# Side-chain replacements in a minibinder against ArdA

The target is the antirestriction protein ArdA from Alphaproteobacteria.

Target sequence: MTLLFYAQPYDISAVGFYFETIEEYDKKASGLKNRSGDKVEEFEIQFIDGEDIDTAFAAAWGLSQCNIAAFIEAALEWEDDHKTRYVLAVGECGYDHEQVAIDPDRVDIDIYHLDSMKELAEQFVDEGLFGDIPERLQFYLDYDAIARDLAVDYSETEIAGQRLIYRCA

Starting binder sequence: SSEAEKIVKDFEEALKESEKEFGFNRKATRPVYFEFIAKVEEQFAGEPEEVIENVKDQIREVTFQYYLKNN

A model of the two together, with the target as the first chain:
Amino acid sequence: MTLLFYAQPYDISAVGFYFETIEEYDKKASGLKNRSGDKVEEFEIQFIDGEDIDTAFAAAWGLSQCNIAAFIEAALEWEDDHKTRYVLAVGECGYDHEQVAIDPDRVDIDIYHLDSMKELAEQFVDEGLFGDIPERLQFYLDYDAIARDLAVDYSETEIAGQRLIYRCA
Amino acid sequence: SSEAEKIVKDFEEALKESEKEFGFNRKATRPVYFEFIAKVEEQFAGEPEEVIENVKDQIREVTFQYYLKNN
């Protein structure tokens, strides 16, 4: 459950530091000086290690000095399904951070835990989304063609080792 | 210090043993990392916080370099 980050000074004469918590960041950042003894205040924040879902979450969040505290709080508090919705909404569907972070449950994104668009096509046929098709005629359906049609609106991705098919709203 | 050098070396050896048994595997590596962070906190509990953090940062640097080498 631990996240690991590195604060890289933009000043090339200063040595960066690792941190796992915002308290650790604040303490280490406040004392940092460059080779000339000048205070260093500007850092690039790098994600170093964490759970696979938090790796994707950090990438979608776009870590910076100004948002690292909020990221760490969200990473500790949010459930994995909310992190997944954030990654899809912000990282793939073009939502703004604030549209999603206020309430991830209100984001209108369809998510399917399937391995391929062809599997989505099969599921939609089985669910009757294309009408009631006699079982013997389902044998003749061109599922690859259906899958290509679905790909107009649906996309495949993998988040934290889980294959997903999603549709942006 | 020699205590810091030993615990960092022990961590490096523990990573080698984990790799030998499981190959490169972040799921196997992370428990070893957490174990050694906890060992530093316990073993150096009487030291100034700056000393403790420095030793922890050495463990973190080893971990990061291990990940870079295996990508």

Nothing here is measured in a laboratory: both the structures and the effects of the replacements are computed predictions.

## 1. E53->I

The starting binder is the first baseline. Its E53, on helix 3, forms a salt bridge with target K28 but also lies near the like-charged target E24. Under E53->I, predicted affinity goes down, and the baseline stays.

The design has no reliably modelled pose, so its new contacts are unknown. In this binder, losing the salt bridge may cost more than relieving the repulsion gains.

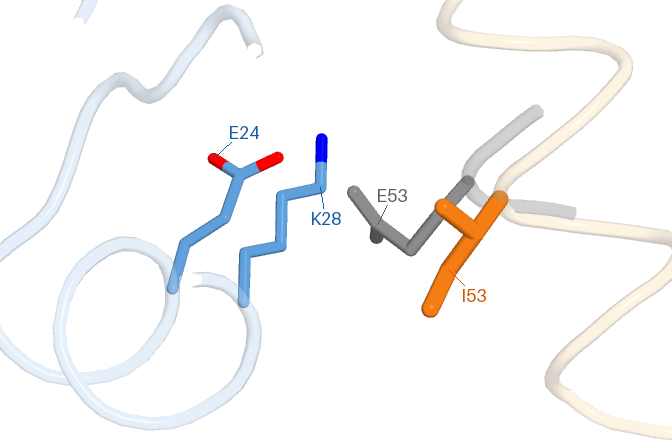
Binder E53->I beside target E24 and K28, with the old side chain gray, the new one orange and target residues blue. Only one of the repeated predictions is pictured each time, with dashes for its possible hydrogen bonds; a bond that most other predictions lack is treated as absent in the text.

## 2. F34->L and D57->P

Binder F34, on helix 2, rests against target T2, while D57, on helix 3, pairs with target K28 close to E24. The predicted verdict on F34->L with D57->P is that they destabilize binding, and neither is kept.

The binder cannot be placed with confidence. Proline removes a charge and tends to break helices, making it the likelier culprit, although leucine may contribute.

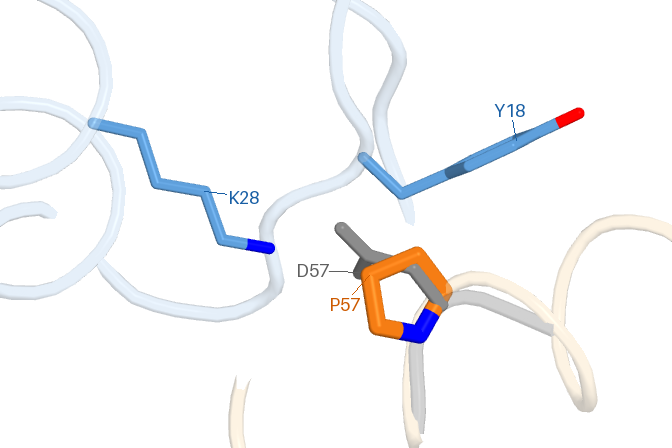
Binder D57->P, overlaid on the baseline pose, with target Y18 and K28.

## 3. D57->Q

Binder D57->Q alone puts a neutral amide in place of the acid that pairs with target K28. The prediction is a regression from the baseline, so D57 stays.

Again the pose is uncertain. Glutamine suits a helix, which suggests that the loss comes from giving up aspartate's charge.

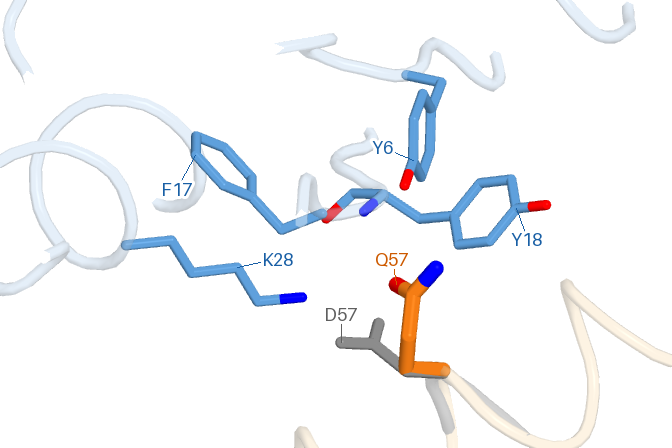
Binder D57->Q, overlaid on the baseline pose, with target Y6, F17, Y18 and K28.

## 4. F34->E and F64->H

Two binder phenylalanines become polar: F34, against target T2, and F64, which lies on helix 3 against the target strand residues Y18 and I48. The design with F34->E and F64->H is predicted to be strongly affinity-enhancing and becomes the baseline.

Both new residues keep the old packing and add a hydrogen bond, E34 to target T2 and H64 to target Y18. Binder R26 also bonds to the backbone of target I48, and binder R30 and Y33 settle against T2. The hydroxyls of T2 and Y18 plausibly favor polar partners, but the credit cannot be divided between the replacements.

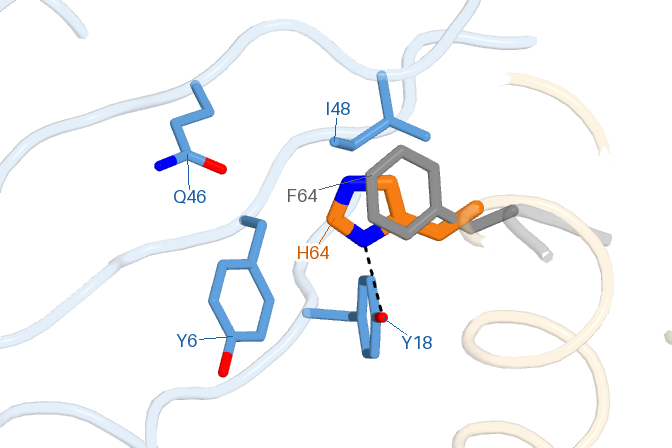
Binder F64->H with target Y6, Y18, Q46 and I48.

## 5. R30->V and E53->I

Binder R30, on helix 2, forms salt bridges with target D49 and E51, bonds to the G50 backbone and touches T2. Binder E53 still sits by target E24 and K28. Benchmarked against the baseline, R30->V with E53->I ranks about equally for predicted binding and is not adopted.

V30 only grazes target D49, and I53 target K28. Binder R26 leaves the target I48 backbone to lie against D49 and G50, bonding to the G50 backbone. That may compensate for the missing arginine, or the two replacements may offset each other.

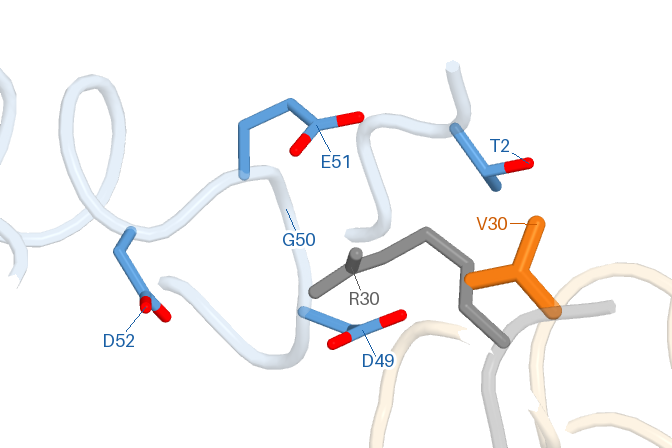
Binder R30->V with target T2, D49, G50, E51 and D52.

## 6. R26->M and R30->G

Binder R26 engages target D49 and the I48 backbone, beside R30's contacts with target T2, D49, G50 and E51. Under R26->M and R30->G, predicted affinity falls sharply, and both arginines stay.

No dependable pose emerges. Unlike design 5, this one leaves neither arginine to meet the acidic patch, a likely cause of the loss. Glycine may also loosen helix 2.

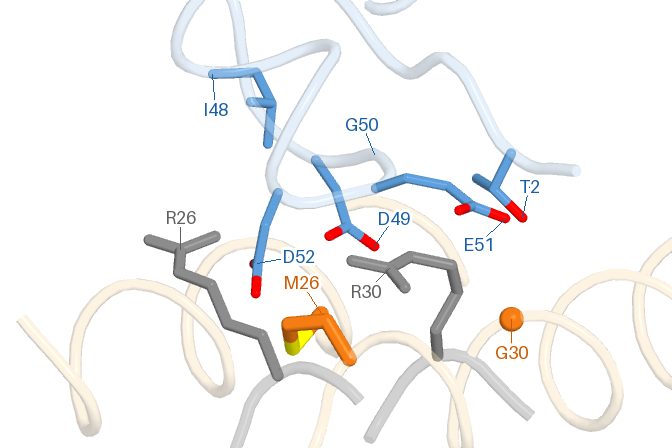
Binder R26->M and R30->G with target T2, I48, D49, G50, E51 and D52.

## 7. E34->N and R60->D

Binder E34 hydrogen-bonds to target T2. Binder R60, on helix 3, lies across target L4, Y18 and E20 and forms salt bridges with E20 and E24, despite the positive K28 nearby. The predicted verdict on E34->N with R60->D is severe destabilization of binding, so the baseline stands.

The new contacts cannot be modelled reliably. A short acid probably loses arginine's packing and repels the target glutamates, though the effect of N34 is not separated out.

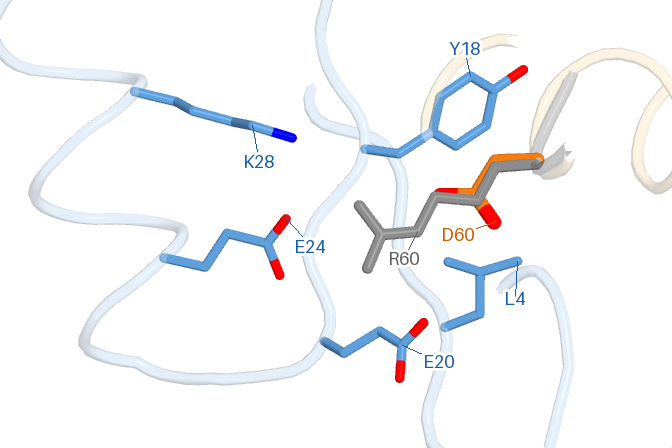
Binder R60->D, overlaid on the baseline pose, with target L4, Y18, E20, E24 and K28.

## 8. K69->A

Binder K69, near the end of helix 3, makes no lasting contact with the target. For K69->A, the prediction is essentially no change from the baseline, which keeps its lysine.

Alanine finds no partner either, so this side chain probably matters little to the interface.

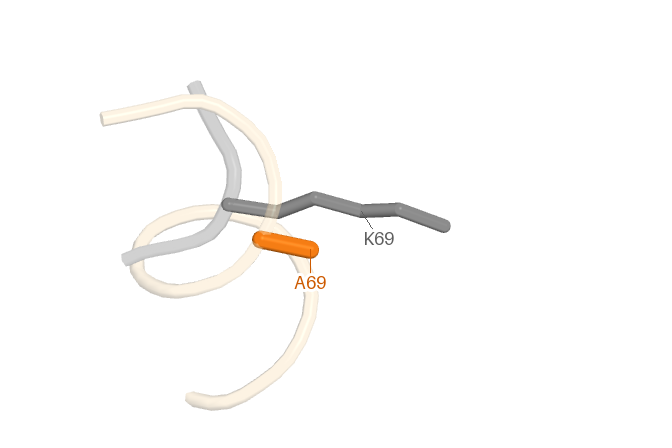
Binder K69->A, with no target residue near enough to draw.

## 9. H64->Y and Y66->P

Binder H64 bonds to target Y18 and rests against Y18 and I48, whereas binder Y66 has no regular target partner. Compared with the baseline, H64->Y with Y66->P ranks lower for predicted binding and is dropped.

The pose shifts. Y64 spreads over target L4, Y18, I48 and D49, bonding to D49, and binder L68 reaches target Y6. However, the salt bridges from binder R26 to target D49 and from R30 to target E51 disappear. Either the larger ring or a proline distorting helix 3 could be responsible.

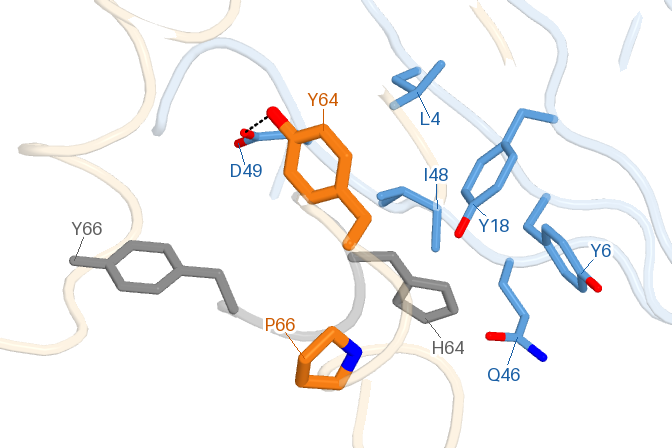
Binder H64->Y and Y66->P with target L4, Y6, Y18, Q46, I48 and D49.

## 10. K27->H and I37->Q

On binder helix 2, K27 forms a salt bridge with target D52, and I37 has no consistent target contact. Under K27->H and I37->Q, predicted affinity goes up, and both enter the baseline.

H27 hydrogen-bonds to target D52, while Q37 remains without a partner. Trading a salt bridge for a hydrogen bond is no obvious advantage, so the contacts do not explain the gain.

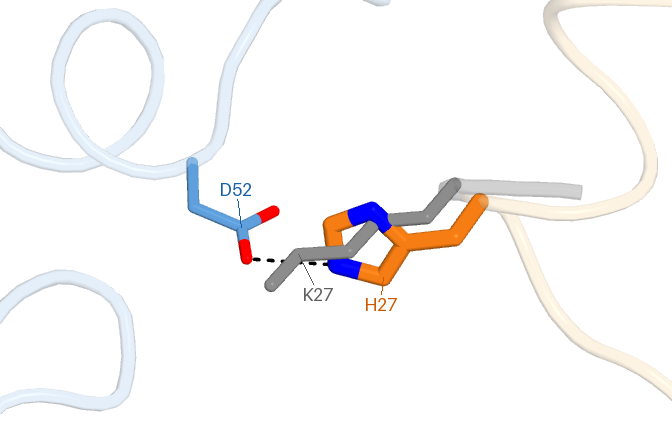
Binder K27->H with target D52.

## 11. R30->H and R60->Y

Binder R30 pairs with target D49 and E51, and binder R60 with target E20 and E24 while covering L4 and Y18. Together, R30->H and R60->Y are predicted to destabilize binding, and the baseline is unchanged.

The binder takes a different pose. H30 just brushes target I102, while Y60 lies against target Q99, I102, D103 and R106 and bonds to the Q99 backbone. Removing a positive charge from each helix presumably weakens the preference for the original acidic site.

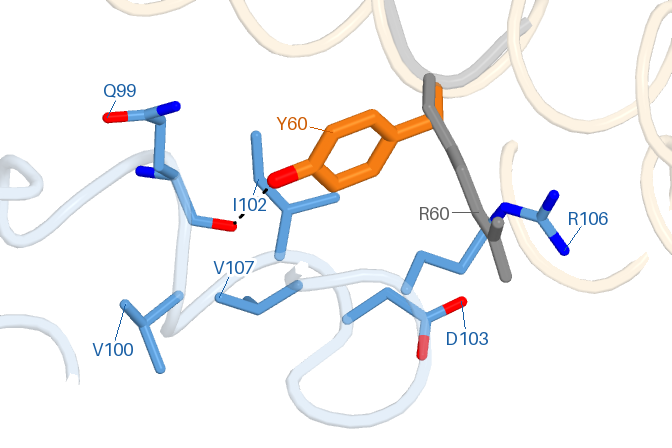
Binder R60->Y, with the old binder overlaid on the new pose, near target Q99, I102, D103 and R106.

## 12. D57->G

Binder D57 still pairs with target K28 near E24, and D57->G removes its side chain entirely. Predicted binding regresses from the baseline, so the aspartate is retained.

G57 makes no stable contact, and the pose shifts. Binder E61 takes up target K28 and H64 reaches target F19, but binder R26 and H27 lose their bonds to target I48, D49 and D52. D57 may therefore help align the whole binder, though glycine's flexibility could also matter.

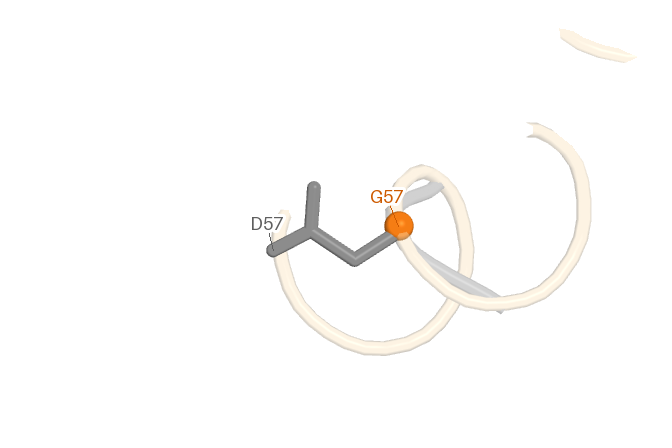
Binder D57->G, with the old binder overlaid on the new pose and no target residue near enough to draw.

## 13. E61->W and H64->V

Binder E61 and H64 both touch and hydrogen-bond to target Y18, and H64 also contacts target Y6 and I48. The design with E61->W and H64->V is predicted to be strongly affinity-lowering and is set aside.

W61 scarcely reaches target Y18, V64 only skims target L4, I48 and D49, and binder R26 loses its bond to the I48 backbone. Hydrophobicity alone seems a poor substitute for a close, polar fit around Y18.

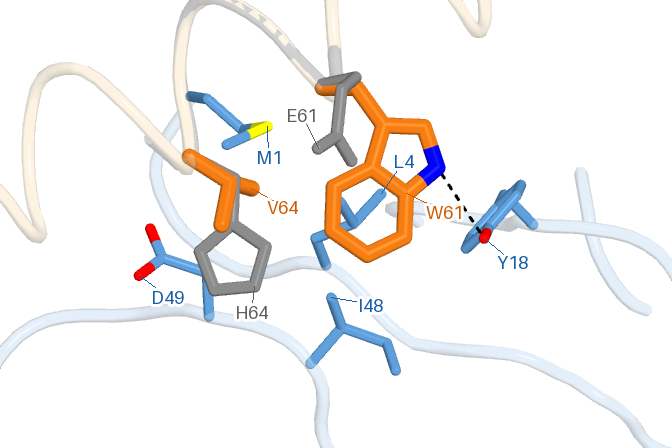
Binder E61->W and H64->V, with the old binder overlaid on the new pose, near target L4, Y18, I48 and D49.

## 14. E53->I

In the current baseline, binder E53 remains near the like-charged target E24 but no longer forms a salt bridge with K28. Benchmarked against this baseline, E53->I ranks higher for predicted binding and is carried forward.

I53 makes only glancing contact with target K28, so relief of repulsion is a likelier explanation than new packing. In designs 1 and 5 the same replacement sacrifices a salt bridge, whereas here there is none to lose. The value of a replacement depends on its surroundings.

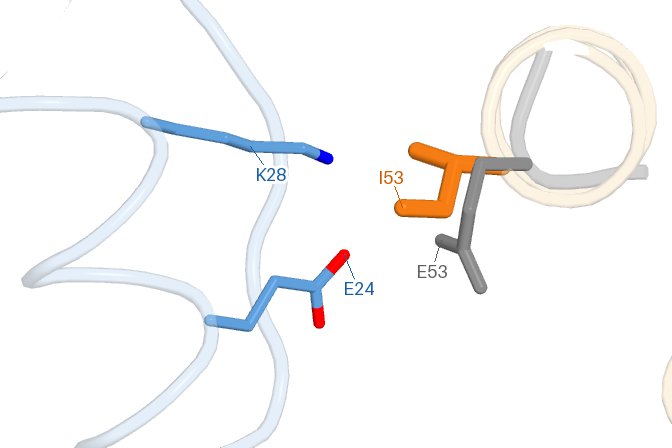
Binder E53->I with target E24 and K28.

## 15. E34->F and Y67->H

Binder E34 now only brushes target M1 and T2, while Y67, on helix 3, rests against target D49 and hydrogen-bonds to it. Under E34->F and Y67->H, predicted affinity drops steeply, and neither is kept.

F34 lies against target T2. H67 still touches target D49 but without the hydrogen bond, and binder R26 loses its bond to the target I48 backbone. Histidine may be too short to stand in for tyrosine, and restoring F34 may undo part of the gain in design 4.

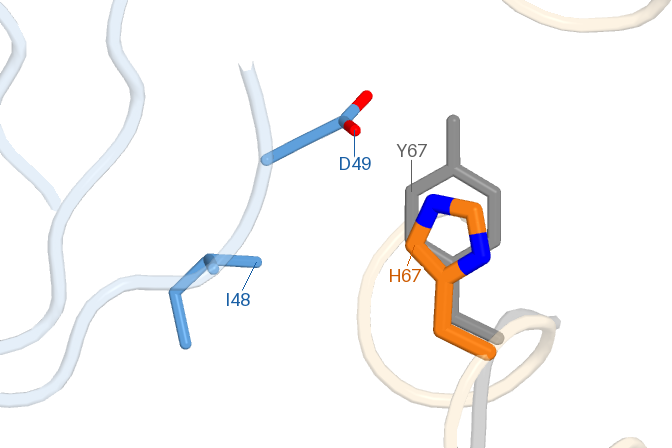
Binder Y67->H with target I48 and D49.

## 16. D57->S and R60->L

Binder D57 and R60 offer complementary charges to target K28 and to target E20 and E24, respectively. The predicted verdict on D57->S with R60->L is a large loss of binding, and the baseline holds.

The pose is too uncertain to read contacts from. Neither new side chain can form a salt bridge, which probably leaves helix 3 poorly anchored.

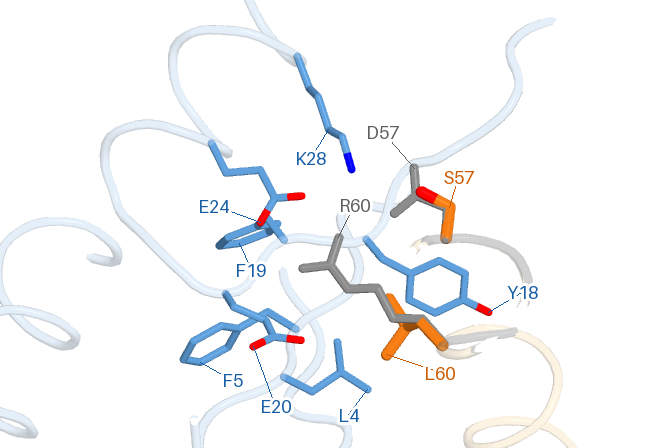
Binder D57->S and R60->L, overlaid on the baseline pose, with target L4, Y18, E20, E24 and K28.

## 17. E34->Q and R60->M

Binder E34 lightly touches target M1 and T2, while R60 combines packing against target L4, Y18 and E20 with salt bridges to E20 and E24. For E34->Q with R60->M, the prediction is a major regression from the baseline, so both are discarded.

Q34 hydrogen-bonds to target T2, and M60 preserves the packing without the salt bridges. Binder R30 gains a salt bridge to target D52, while E61 loses its hydrogen bond to target Y18. This suggests that position 60 needs charge as well as length, although R60 is never replaced alone.

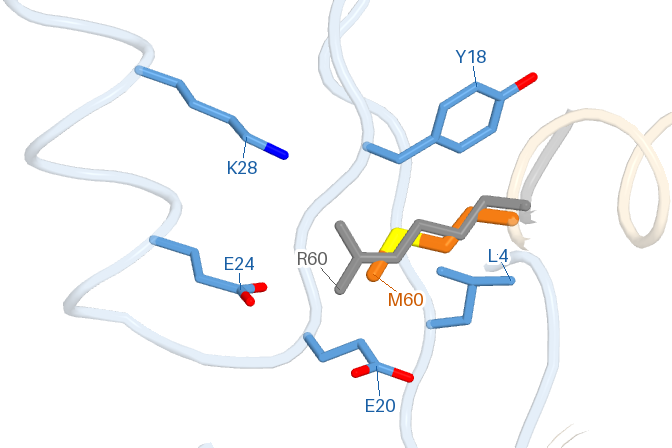
Binder R60->M with target L4, Y18, E20, E24 and K28.

## What ArdA wants from a binder

The best overall is design 14, which carries K27->H, F34->E, I37->Q, E53->I and F64->H. Its interface is confidently modelled, and its predicted binding is far better than that of the start.

Final binder sequence: SSEAEKIVKDFEEALKESEKEFGFNRHATRPVYEEFQAKVEEQFAGEPEEVIINVKDQIREVTHQYYLKNN

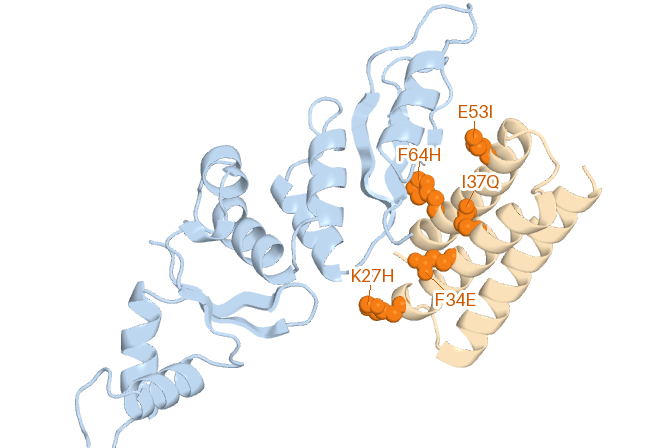
The final complex, with the target pale blue, the binder pale orange and side chains that differ from the start as orange spheres.

The predictions favor positive charge facing two acidic patches: binder R26 and R30 at target D49 and E51, and binder R60 at target E20 and E24. Every design lacking R60 fares worse, whereas losing R30 is tolerated in one design that retains R26 and R60. Aspartate is preferred at binder position 57, opposite target K28. At position 53, neutral isoleucine is favored once the glutamate there has no salt bridge.

Around these charges, the predictions favor side chains that hydrogen-bond, often while also packing: binder E61 and H64 at target Y18, Y67 at target D49, Y33 at target E20 and H27 at target D52. Glutamate at binder position 34 accompanies the best designs, though its own contribution is unresolved. Support for this group comes from paired replacements or, for Y33, from modelled contacts alone.

The predictions argue against removing both R26 and R30, neutralizing D57 or R60, and exchanging the polar partners of target Y18 for hydrophobic ones. Every design that puts proline or glycine into an interface helix is also predicted to bind less well.